# Mutating a minibinder against a DUF2283 protein

The target is a DUF2283 domain-containing protein from Bacteroidota, possibly one domain of a longer chain. Its binding site spans several strands and the neighbouring loops and helices, with acidic side chains around a patch of valines.

Target sequence: MQKQEFYIEQIIALVREQEPERLDVIEKLEKSEKKKWIRQPYIYFVEAENPNQEDSEWQFDENIVLECETEGTIVLDILKDGRIGGIEFVSLL

Starting binder, 86 residues: SIRTRAEKIQRLKDLSMAYMERLLNSNGINFSDYKGGMEEVFRFAFANPKASYKELKALTDEKLSGLSESHREEFFKFAIKVLRAQ

This is the structural model for those sequences.
Amino acid sequence: MQKQEFYIEQIIALVREQEPERLDVIEKLEKSEKKKWIRQPYIYFVEAENPNQEDSEWQFDENIVLECETEGTIVLDILKDGRIGGIEFVSLL
Amino acid sequence: SIRTRAEKIQRLKDLSMAYMERLLNSNGINFSDYKGGMEEVFRFAFANPKASYKELKALTDEKLSGLSESHREEFFKFAIKVLRAQ
């Protein structure tokens, strides 16, 4: 099995390449305390207790779809208050 | 090469449908019976980017009423992503 860690720099690079106008998102990713994680389908940046409630501030305001040669389709979730909500690796489902 | 936003959303829909096919078929459920309903939900989400989560959930429950709540929720997660990727 290949090395199974993801690094925040991989996501930042994809955003710079594919959504270069989103410097706001890049800045938030660069300031993230989460810098790496074990390969998994979902990485939550926020507490789980509110994410799926209707009208919650945790509800995703926007999704940024990124294409990665090695990891496939990645979805970056942006919350209504502008925070990064999570990163989803669709190919790992 | 880098795809347009619309093309990336279409790929997300395609991958979501492939996942749902594997999930349903592995549970003895004929995916083809629900494919049309899933496509209708995706078309609604794409055509109505300002739809509420409640509206999308209601349509999902209507079009996929024969599926368990668990399976409908799995699909709904993708439908939300399509709605908000625009």
């Amino acid at each position: 099995m290949q090395k199974q860690e993801f690094y925040i720099e991989q996501i930042i690079a994809l955003v710079r390449e594919q959504e270069p106008e989103r410097l706001d998102v890049i800045e938030k990713l660069e300031k993230s305390e989460k810098k790496k994680w074990i390969r998994q389908p979902y990485i939550y940046f926020v507490e789980a207790e509110n994410p799926n409630q209707e009208d919650s501030e945790w509800q995703f305001d926007e999704n940024i779809v990124l294409e990665c040669e090695t990891e496939g389709t990645i979805v970056l979730d942006i919350l209504k208050d502008g925070r990064i909500g999570g990163i989803e690796f669709v190919s790992l489902l | 090469s880098i795809r347009t936003r619309a093309e990336k959303i279409q790929r997300l829909k395609d991958l979501s449908m492939a996942y749902m096919e594997r999930l349903l078929n592995s549970n003895g459920i004929n995916f083809s019976d629900y494919k049309g309903g899933m496509e209708e939900v995706f078309r609604f989400a794409f055509a109505n980017p300002k739809a509420s989560y409640k509206e999308l959930k209601a349509l999902t429950d209507e079009k996929l009423s024969g599926l368990s709540e668990s399976h409908r929720e799995e699909f709904f997660k993708f439908a939300i992503k399509v709605l908000r990727a625009q």

The binder meets this site mainly through helices 1 and 4. Each design is compared with the parent sequence, meaning the best one so far. All structures and outcomes here are computed predictions, with no experimental confirmation.

## Tyr53→His

Is binding lost with Tyr53→His?

No, it is predicted to be preserved. Tyr53, on binder helix 3, only grazes target Phe60, whereas histidine rests against target Asn52 and hydrogen-bonds to its backbone. Elsewhere, binder Lys81 gains a salt bridge to target Asp77, and binder Ala85 settles against target Asn63. These added contacts bring no clear benefit, so the parent sequence stays.

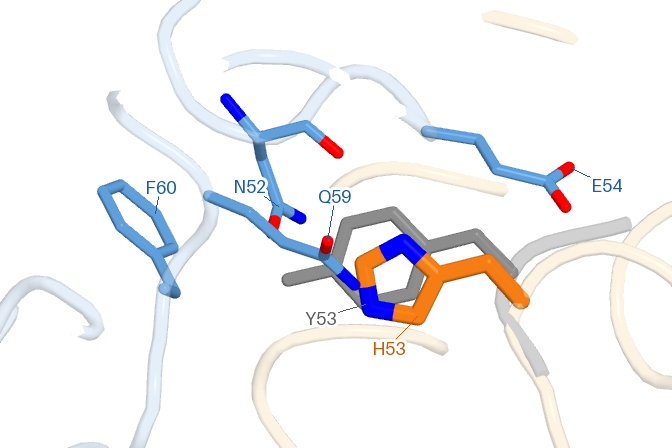
Tyr53→His is shown with the old side chain in gray, the new one in orange and target Asn52, Glu54, Gln59 and Phe60 in blue. Dashes in these pictures mark polar contacts in a single prediction; the text follows the consensus of the predictions, so the two can differ.

## Lys54→Arg and Ala85→Ile

How does the design with Lys54→Arg and Ala85→Ile stack up against the parent sequence?

Far behind it in predicted binding. Lys54 on helix 3 brushes target Glu54, and Ala85 on helix 4 brushes target Asn63 and Val65. The mutant cannot be placed reliably on the target, so its contacts are unknown. A branched isoleucine may crowd the target strand, but either mutation could be responsible.

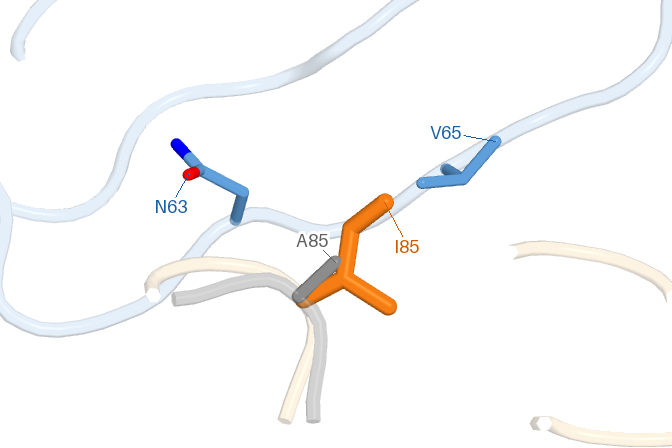
Ala85→Ile is overlaid on the parent's pose beside target Asn63 and Val65.

## Arg11→Tyr and Lys81→His

Is Arg11→Tyr together with Lys81→His harmful or helpful?

Very harmful, according to the prediction. In the parent, Arg11 on helix 1 lies against target Glu67, and Lys81 on helix 4 forms a salt bridge with target Glu88. No dependable complex emerges for the mutant. Removing two positive charges that face acidic residues is a plausible cause, though their effects cannot be separated.

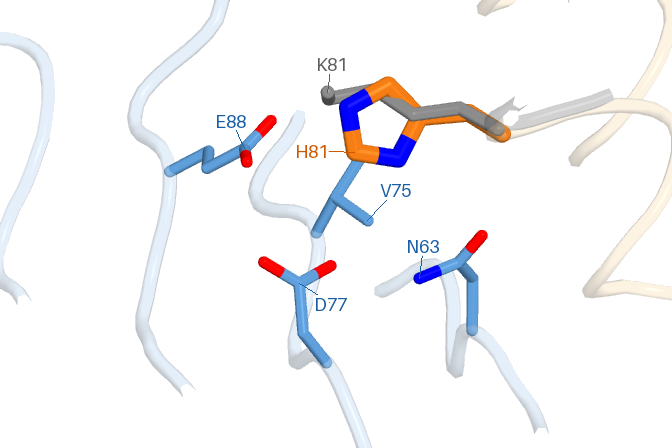
Lys81→His is laid onto the parent's pose with target Asn63, Val75, Asp77 and Glu88.

## Arg5→Lys and Lys8→Arg

Assuming the design with Arg5→Lys and Lys8→Arg were built, would it beat the parent sequence at binding?

Most likely, yes, and by a wide predicted margin. Both positions lie on helix 1. Arg8 keeps the lysine's salt bridge to target Glu19, its hydrogen bond to the Val65 backbone and its contacts with Val65 and Glu67. It also reaches target Gln18 and Leu66, hydrogen-bonding to the Gln18 backbone. Lys5, meanwhile, gives up the arginine's salt bridges to target Glu19 and Glu21 and only skims Glu19.

Binder Leu12 gains contact with target Val65 and Thr73, and binder Tyr53 with target Glu54, while binder Leu15 loses touch with Thr73. Arginine's broad guanidinium group can serve several acceptors at once, which suggests that position 8 drives the gain, but neither mutation is tested alone. Both enter the parent sequence.

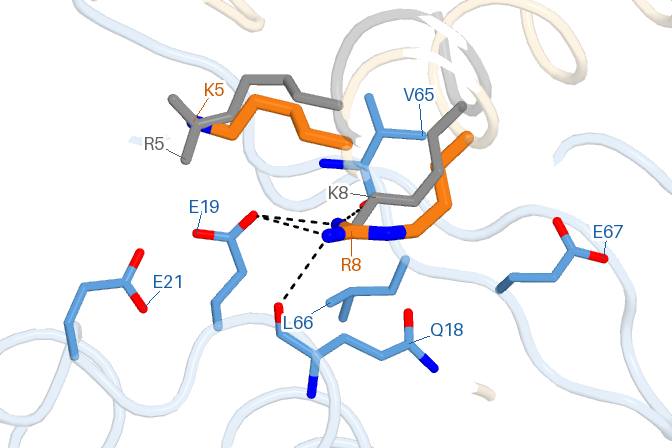
Lys8→Arg and Arg5→Lys appear with target Gln18, Glu19, Glu21, Val65, Leu66 and Glu67.

## Lys5→Tyr

True or false: the Lys5→Tyr design binds less tightly than the parent sequence does.

True, it is predicted to bind far less tightly. Binder Lys5 makes only glancing contact with target Glu19, yet with tyrosine the binder has no convincing placement. So faint a contact does not explain the loss. Longer-range attraction to the nearby glutamates may matter, since both lysine and arginine support a complex.

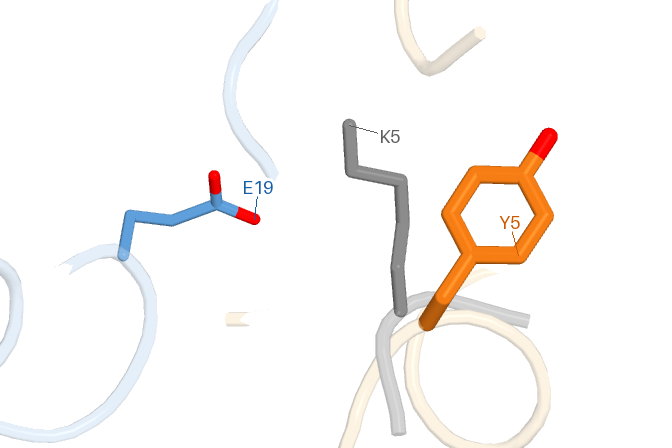
Lys5→Tyr is superimposed on the parent's pose near target Glu19.

## Arg8→Trp and Tyr53→Phe

If we introduce Arg8→Trp and Tyr53→Phe, should we expect the binder to improve?

No, expect a steep decline. Tryptophan lacks the charge that binder Arg8 offers target Glu19. In the current parent, binder Tyr53 hydrogen-bonds to the backbone of target Asn52 and lies along Asn52, Gln53, Glu54 and Gln59; phenylalanine keeps its ring but drops the hydroxyl. The mutant's position on the target is uncertain, and this pair alone cannot show which loss matters.

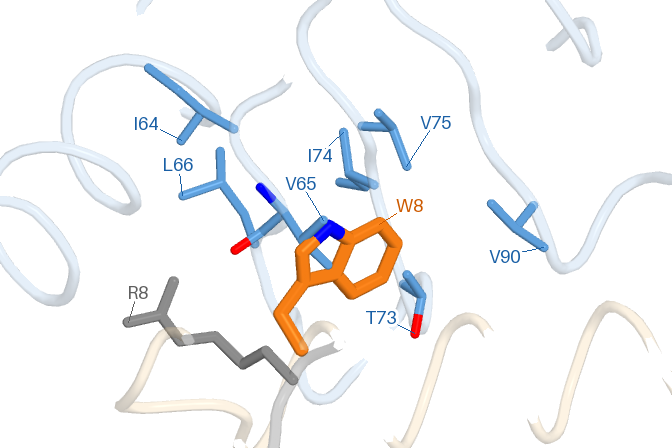
Arg8→Trp is set on the parent's pose among target residues including Val65, Leu66, Thr73, Val75 and Val90.

## Arg8→Trp

Is binding lost with Arg8→Trp alone?

Yes, predicted binding declines sharply. Binder Arg8 links target Gln18 and Glu19 to the strand carrying Val65, and a bulky, neutral indole probably cannot reproduce that polar network. Again no reliable complex forms. This mutation is enough to account for the previous decline, leaving the effect of Tyr53→Phe unknown.

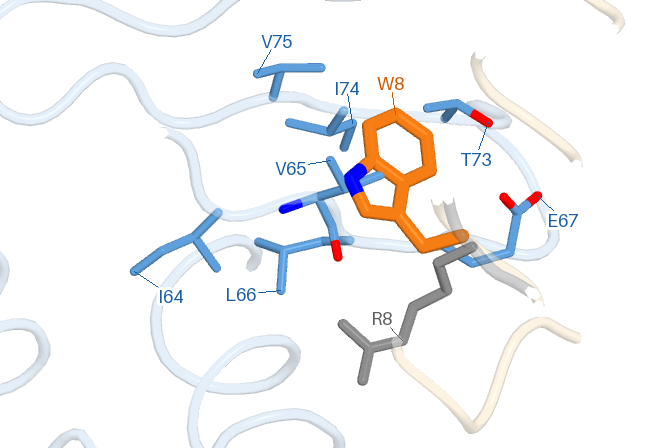
Arg8→Trp is overlaid on the parent's pose with target Ile64 through Glu67 and Thr73 through Val75.

## Arg11→Glu and Leu12→Arg

How does the design with Arg11→Glu and Leu12→Arg compare with the parent sequence?

It trails far behind in modelled binding. On helix 1, Arg11 forms a salt bridge with target Glu67, and Leu12 nestles among target Val65, Thr73, Val75 and Val90. The new contacts cannot be trusted, but chemistry suggests two problems: glutamate would repel Glu67, and arginine would bring a charge onto a largely nonpolar patch.

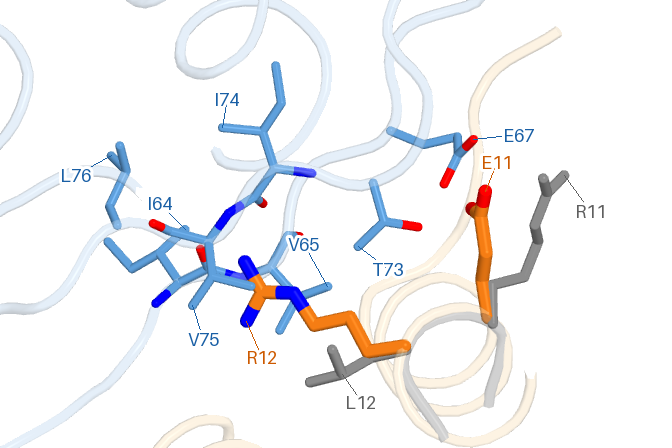
Leu12→Arg and Arg11→Glu are laid onto the parent's pose near target Val65, Glu67, Thr73 and Val75.

## Leu12→Tyr and Phe78→Val

Is Leu12→Tyr together with Phe78→Val harmful or helpful?

Helpful, the prediction suggests. Binder Tyr12 covers the same target residues as leucine does: Val65, Thr73, Val75 and Val90. On helix 4, Phe78 leans on target Leu93, whereas valine makes no consistent contact. Binder Lys81 also gains contact with target Phe60, and binder Arg84 loses contact with target Asp61.

The aromatic ring may cover the valine patch more fully, although the credit cannot be divided between the mutations. Both are carried forward.

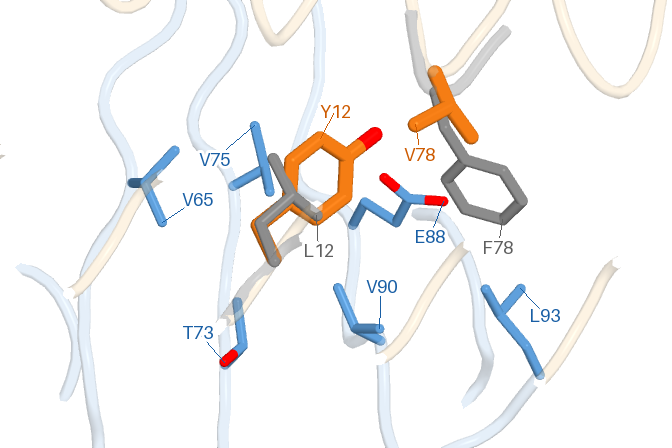
Leu12→Tyr and Phe78→Val appear with target Val65, Thr73, Val75, Glu88, Val90 and Leu93.

## Arg8→Glu and Arg11→Lys

If the design with Arg8→Glu and Arg11→Lys were built, would it outdo the parent sequence?

Probably not; it is predicted to fall far short. Glutamate reverses the charge at binder position 8, which pairs with target Glu19 and donates a hydrogen bond to the Val65 backbone. Lysine conserves the charge of binder Arg11, now only lightly touching target Glu67 and Thr73. The reversal is the likelier cause, but the mutant yields no trustworthy structure to check.

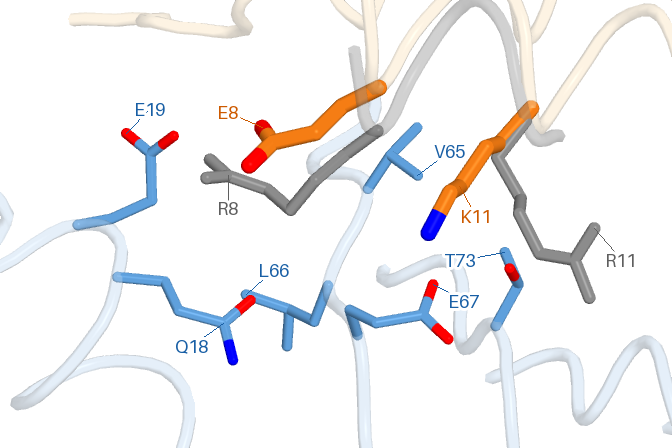
Arg8→Glu and Arg11→Lys are superimposed on the parent's pose near target Gln18, Glu19, Val65, Glu67 and Thr73.

## Arg84→His and Ala85→Gly

True or false: the design with Arg84→His and Ala85→Gly binds less tightly than the parent sequence does.

True, its predicted binding is weaker. At the end of helix 4, His84 keeps the arginine's contact with target Glu62 and the backbone-to-backbone hydrogen bond with target Asn63, and adds contact with Asp61. Gly85 hardly reaches Asn63, which alanine rests against. Lost charge, a missing methyl group or a floppier helix end could each contribute.

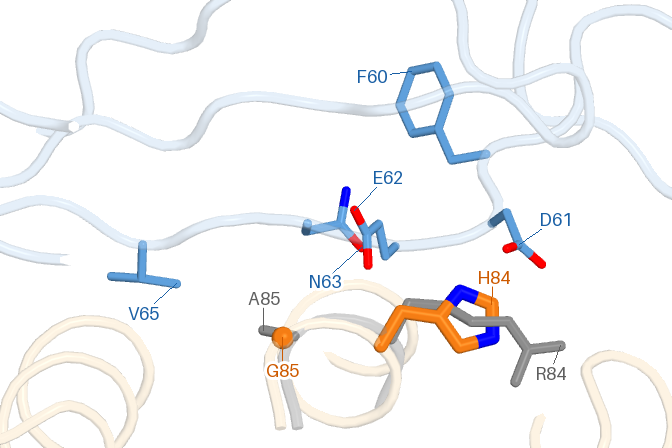
Arg84→His and Ala85→Gly are shown beside target Phe60, Asp61, Glu62, Asn63 and Val65.

## Lys5→Leu

If we introduce Lys5→Leu, should we expect an improvement?

No, expect a large decline. Binder Lys5 has only its faint contact with target Glu19 to lose, yet the mutant finds no well-defined place on the target. Leucine suits helices and is smaller than tyrosine, so the missing positive charge looks like the common factor.

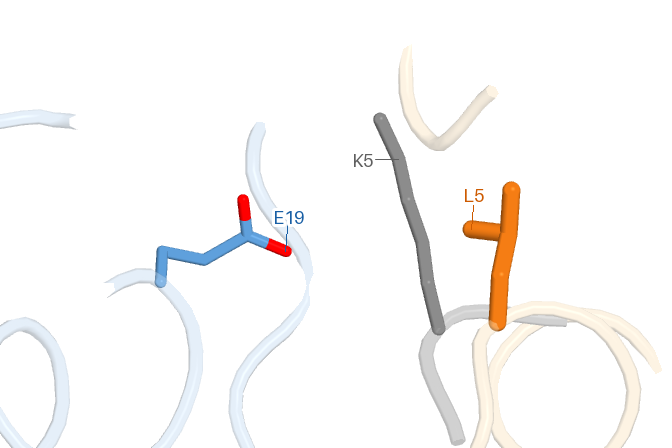
Lys5→Leu is set on the parent's pose beside target Glu19.

## Lys81→Leu and Arg84→Trp

Is binding lost with Lys81→Leu and Arg84→Trp?

Yes, computed binding drops heavily. Binder Lys81 forms salt bridges with target Asp77 and Glu88 while lying against Phe60 and Asn63, and binder Arg84 sits against target Glu62. The mutant's arrangement is unresolved. Two hydrophobic replacements probably leave helix 4 poorly matched to this acidic surface, though neither is isolated.

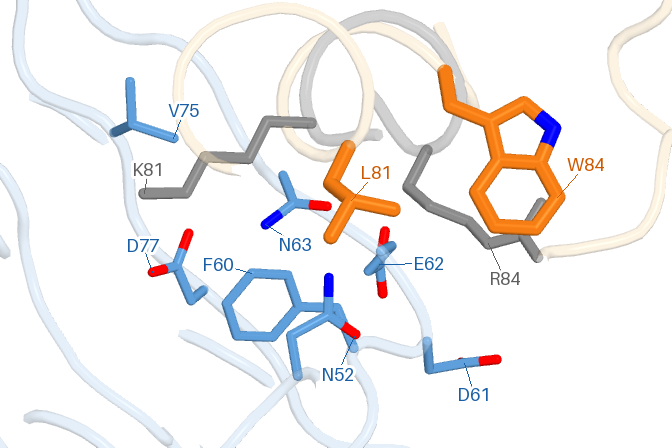
Arg84→Trp and Lys81→Leu are overlaid on the parent's pose near target Phe60, Asp61, Glu62, Asn63 and Asp77.

## Lys5→Asn and Arg11→Gln

How does the design with Lys5→Asn and Arg11→Gln measure up to the parent sequence?

It is predicted to lag far behind. Binder Lys5 grazes target Glu19, and binder Arg11 grazes target Glu67 and Thr73. Their replacements are polar but neutral, and no credible complex results. This fits a need for positive charge at position 5, although position 11 may contribute too.

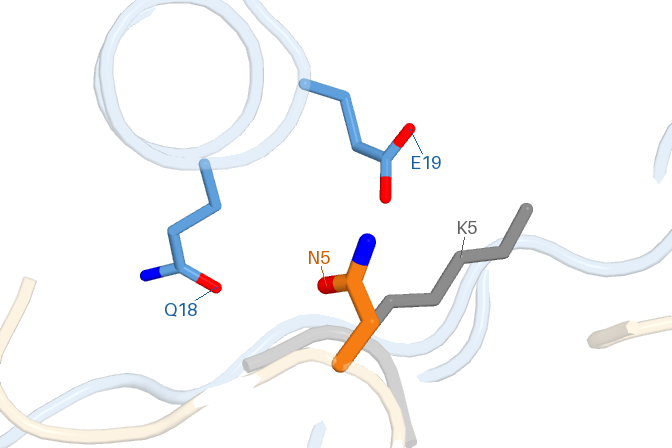
Lys5→Asn is laid onto the parent's pose with target Gln18 and Glu19.

## Lys81→Glu and Ala85→Met

Is Lys81→Glu together with Ala85→Met harmful or helpful?

Severely harmful, going by the prediction. Glutamate at binder position 81 would face the lysine's acidic partners, target Asp77 and Glu88. Methionine would need more room than binder Ala85 takes up against target Asn63. Repulsion and crowding are both inferences, since the mutant cannot be positioned with certainty.

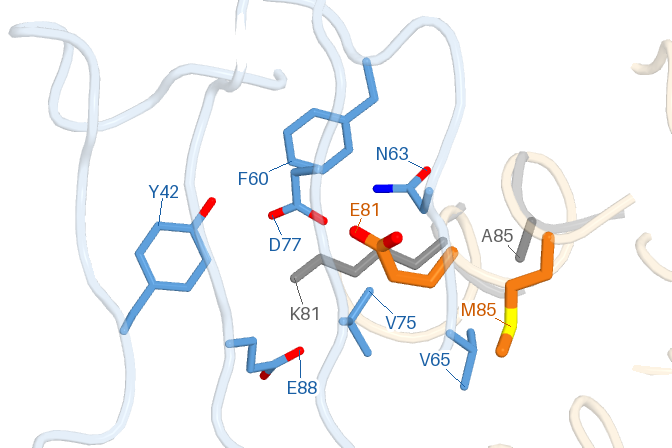
Lys81→Glu and Ala85→Met are superimposed on the parent's pose near target Phe60, Asn63, Val65, Asp77 and Glu88.

## Ile80→Tyr

Assuming the Ile80→Tyr design were built, would it beat the parent sequence at binding?

Most likely, yes; tighter binding is predicted. Ile80 on helix 4 scarcely reaches target Asn52 and Asn63, while the longer tyrosine rests against Asn52 in a target loop. Elsewhere, binder Tyr12 gains a hydrogen bond to target Glu88, binder Lys81 meets target Val75, and binder Arg84 hydrogen-bonds to the backbone of target Asp61. The benefit may come partly from this wider settling of the interface. The mutation is kept.

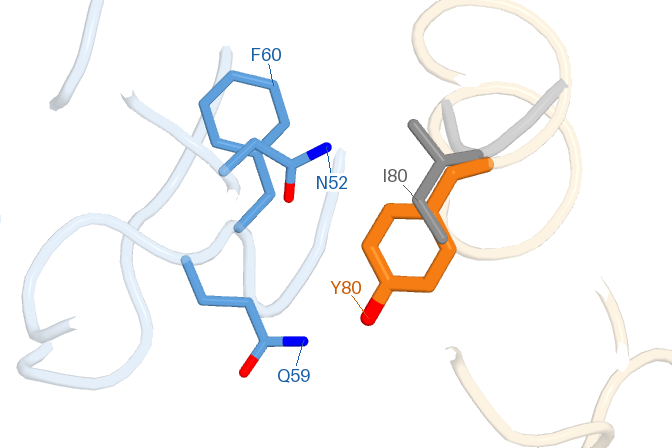
Ile80→Tyr appears with target Asn52, Gln59 and Phe60.

## Which design ranks highest?

The best design combines Arg5→Lys, Lys8→Arg, Leu12→Tyr, Phe78→Val and Ile80→Tyr. It is predicted to bind far better than the starting binder, and its interface is modelled with confidence.

Final sequence: SIRTKAERIQRYKDLSMAYMERLLNSNGINFSDYKGGMEEVFRFAFANPKASYKELKALTDEKLSGLSESHREEFFKVAYKVLRAQ

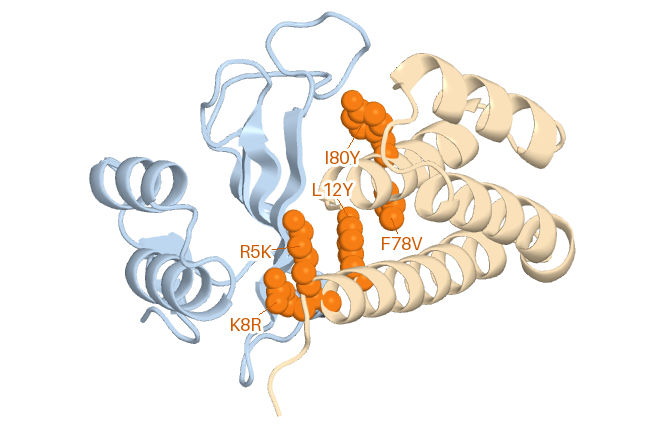
The final complex shows the target in pale blue, the binder in pale orange and the side chains that differ from the start as orange spheres.

## What does this target want from a binder?

The predictions favor positive charges around an uncharged central contact. On binder helix 1, that means arginine at position 8 to engage target Glu19 and the nearby backbone, and a basic residue at position 5, however slight its contact. Position 12 suits leucine or tyrosine over the target's valines, with tyrosine also able to hydrogen-bond to target Glu88. Binder Arg11 pairs with target Glu67, while binder Leu15, Tyr19 and Arg22 extend the interface to target Val90 and Leu93.

On helix 4, the predictions favor tyrosine at position 80 against target Asn52, whose loop also meets binder Tyr53 and Lys54. They also favor keeping Lys81 between target Asp77 and Glu88, Arg84 beside target Asp61 and Glu62, and a small alanine at position 85, though the evidence for these three comes from paired mutations.

The clearest things to avoid are uncharged side chains at binder position 5 and tryptophan at position 8. Paired mutations also argue against acidic residues at 8, 11 or 81, a charge at 12, loss of charge at 81 or 84, and either bulk or glycine at 85.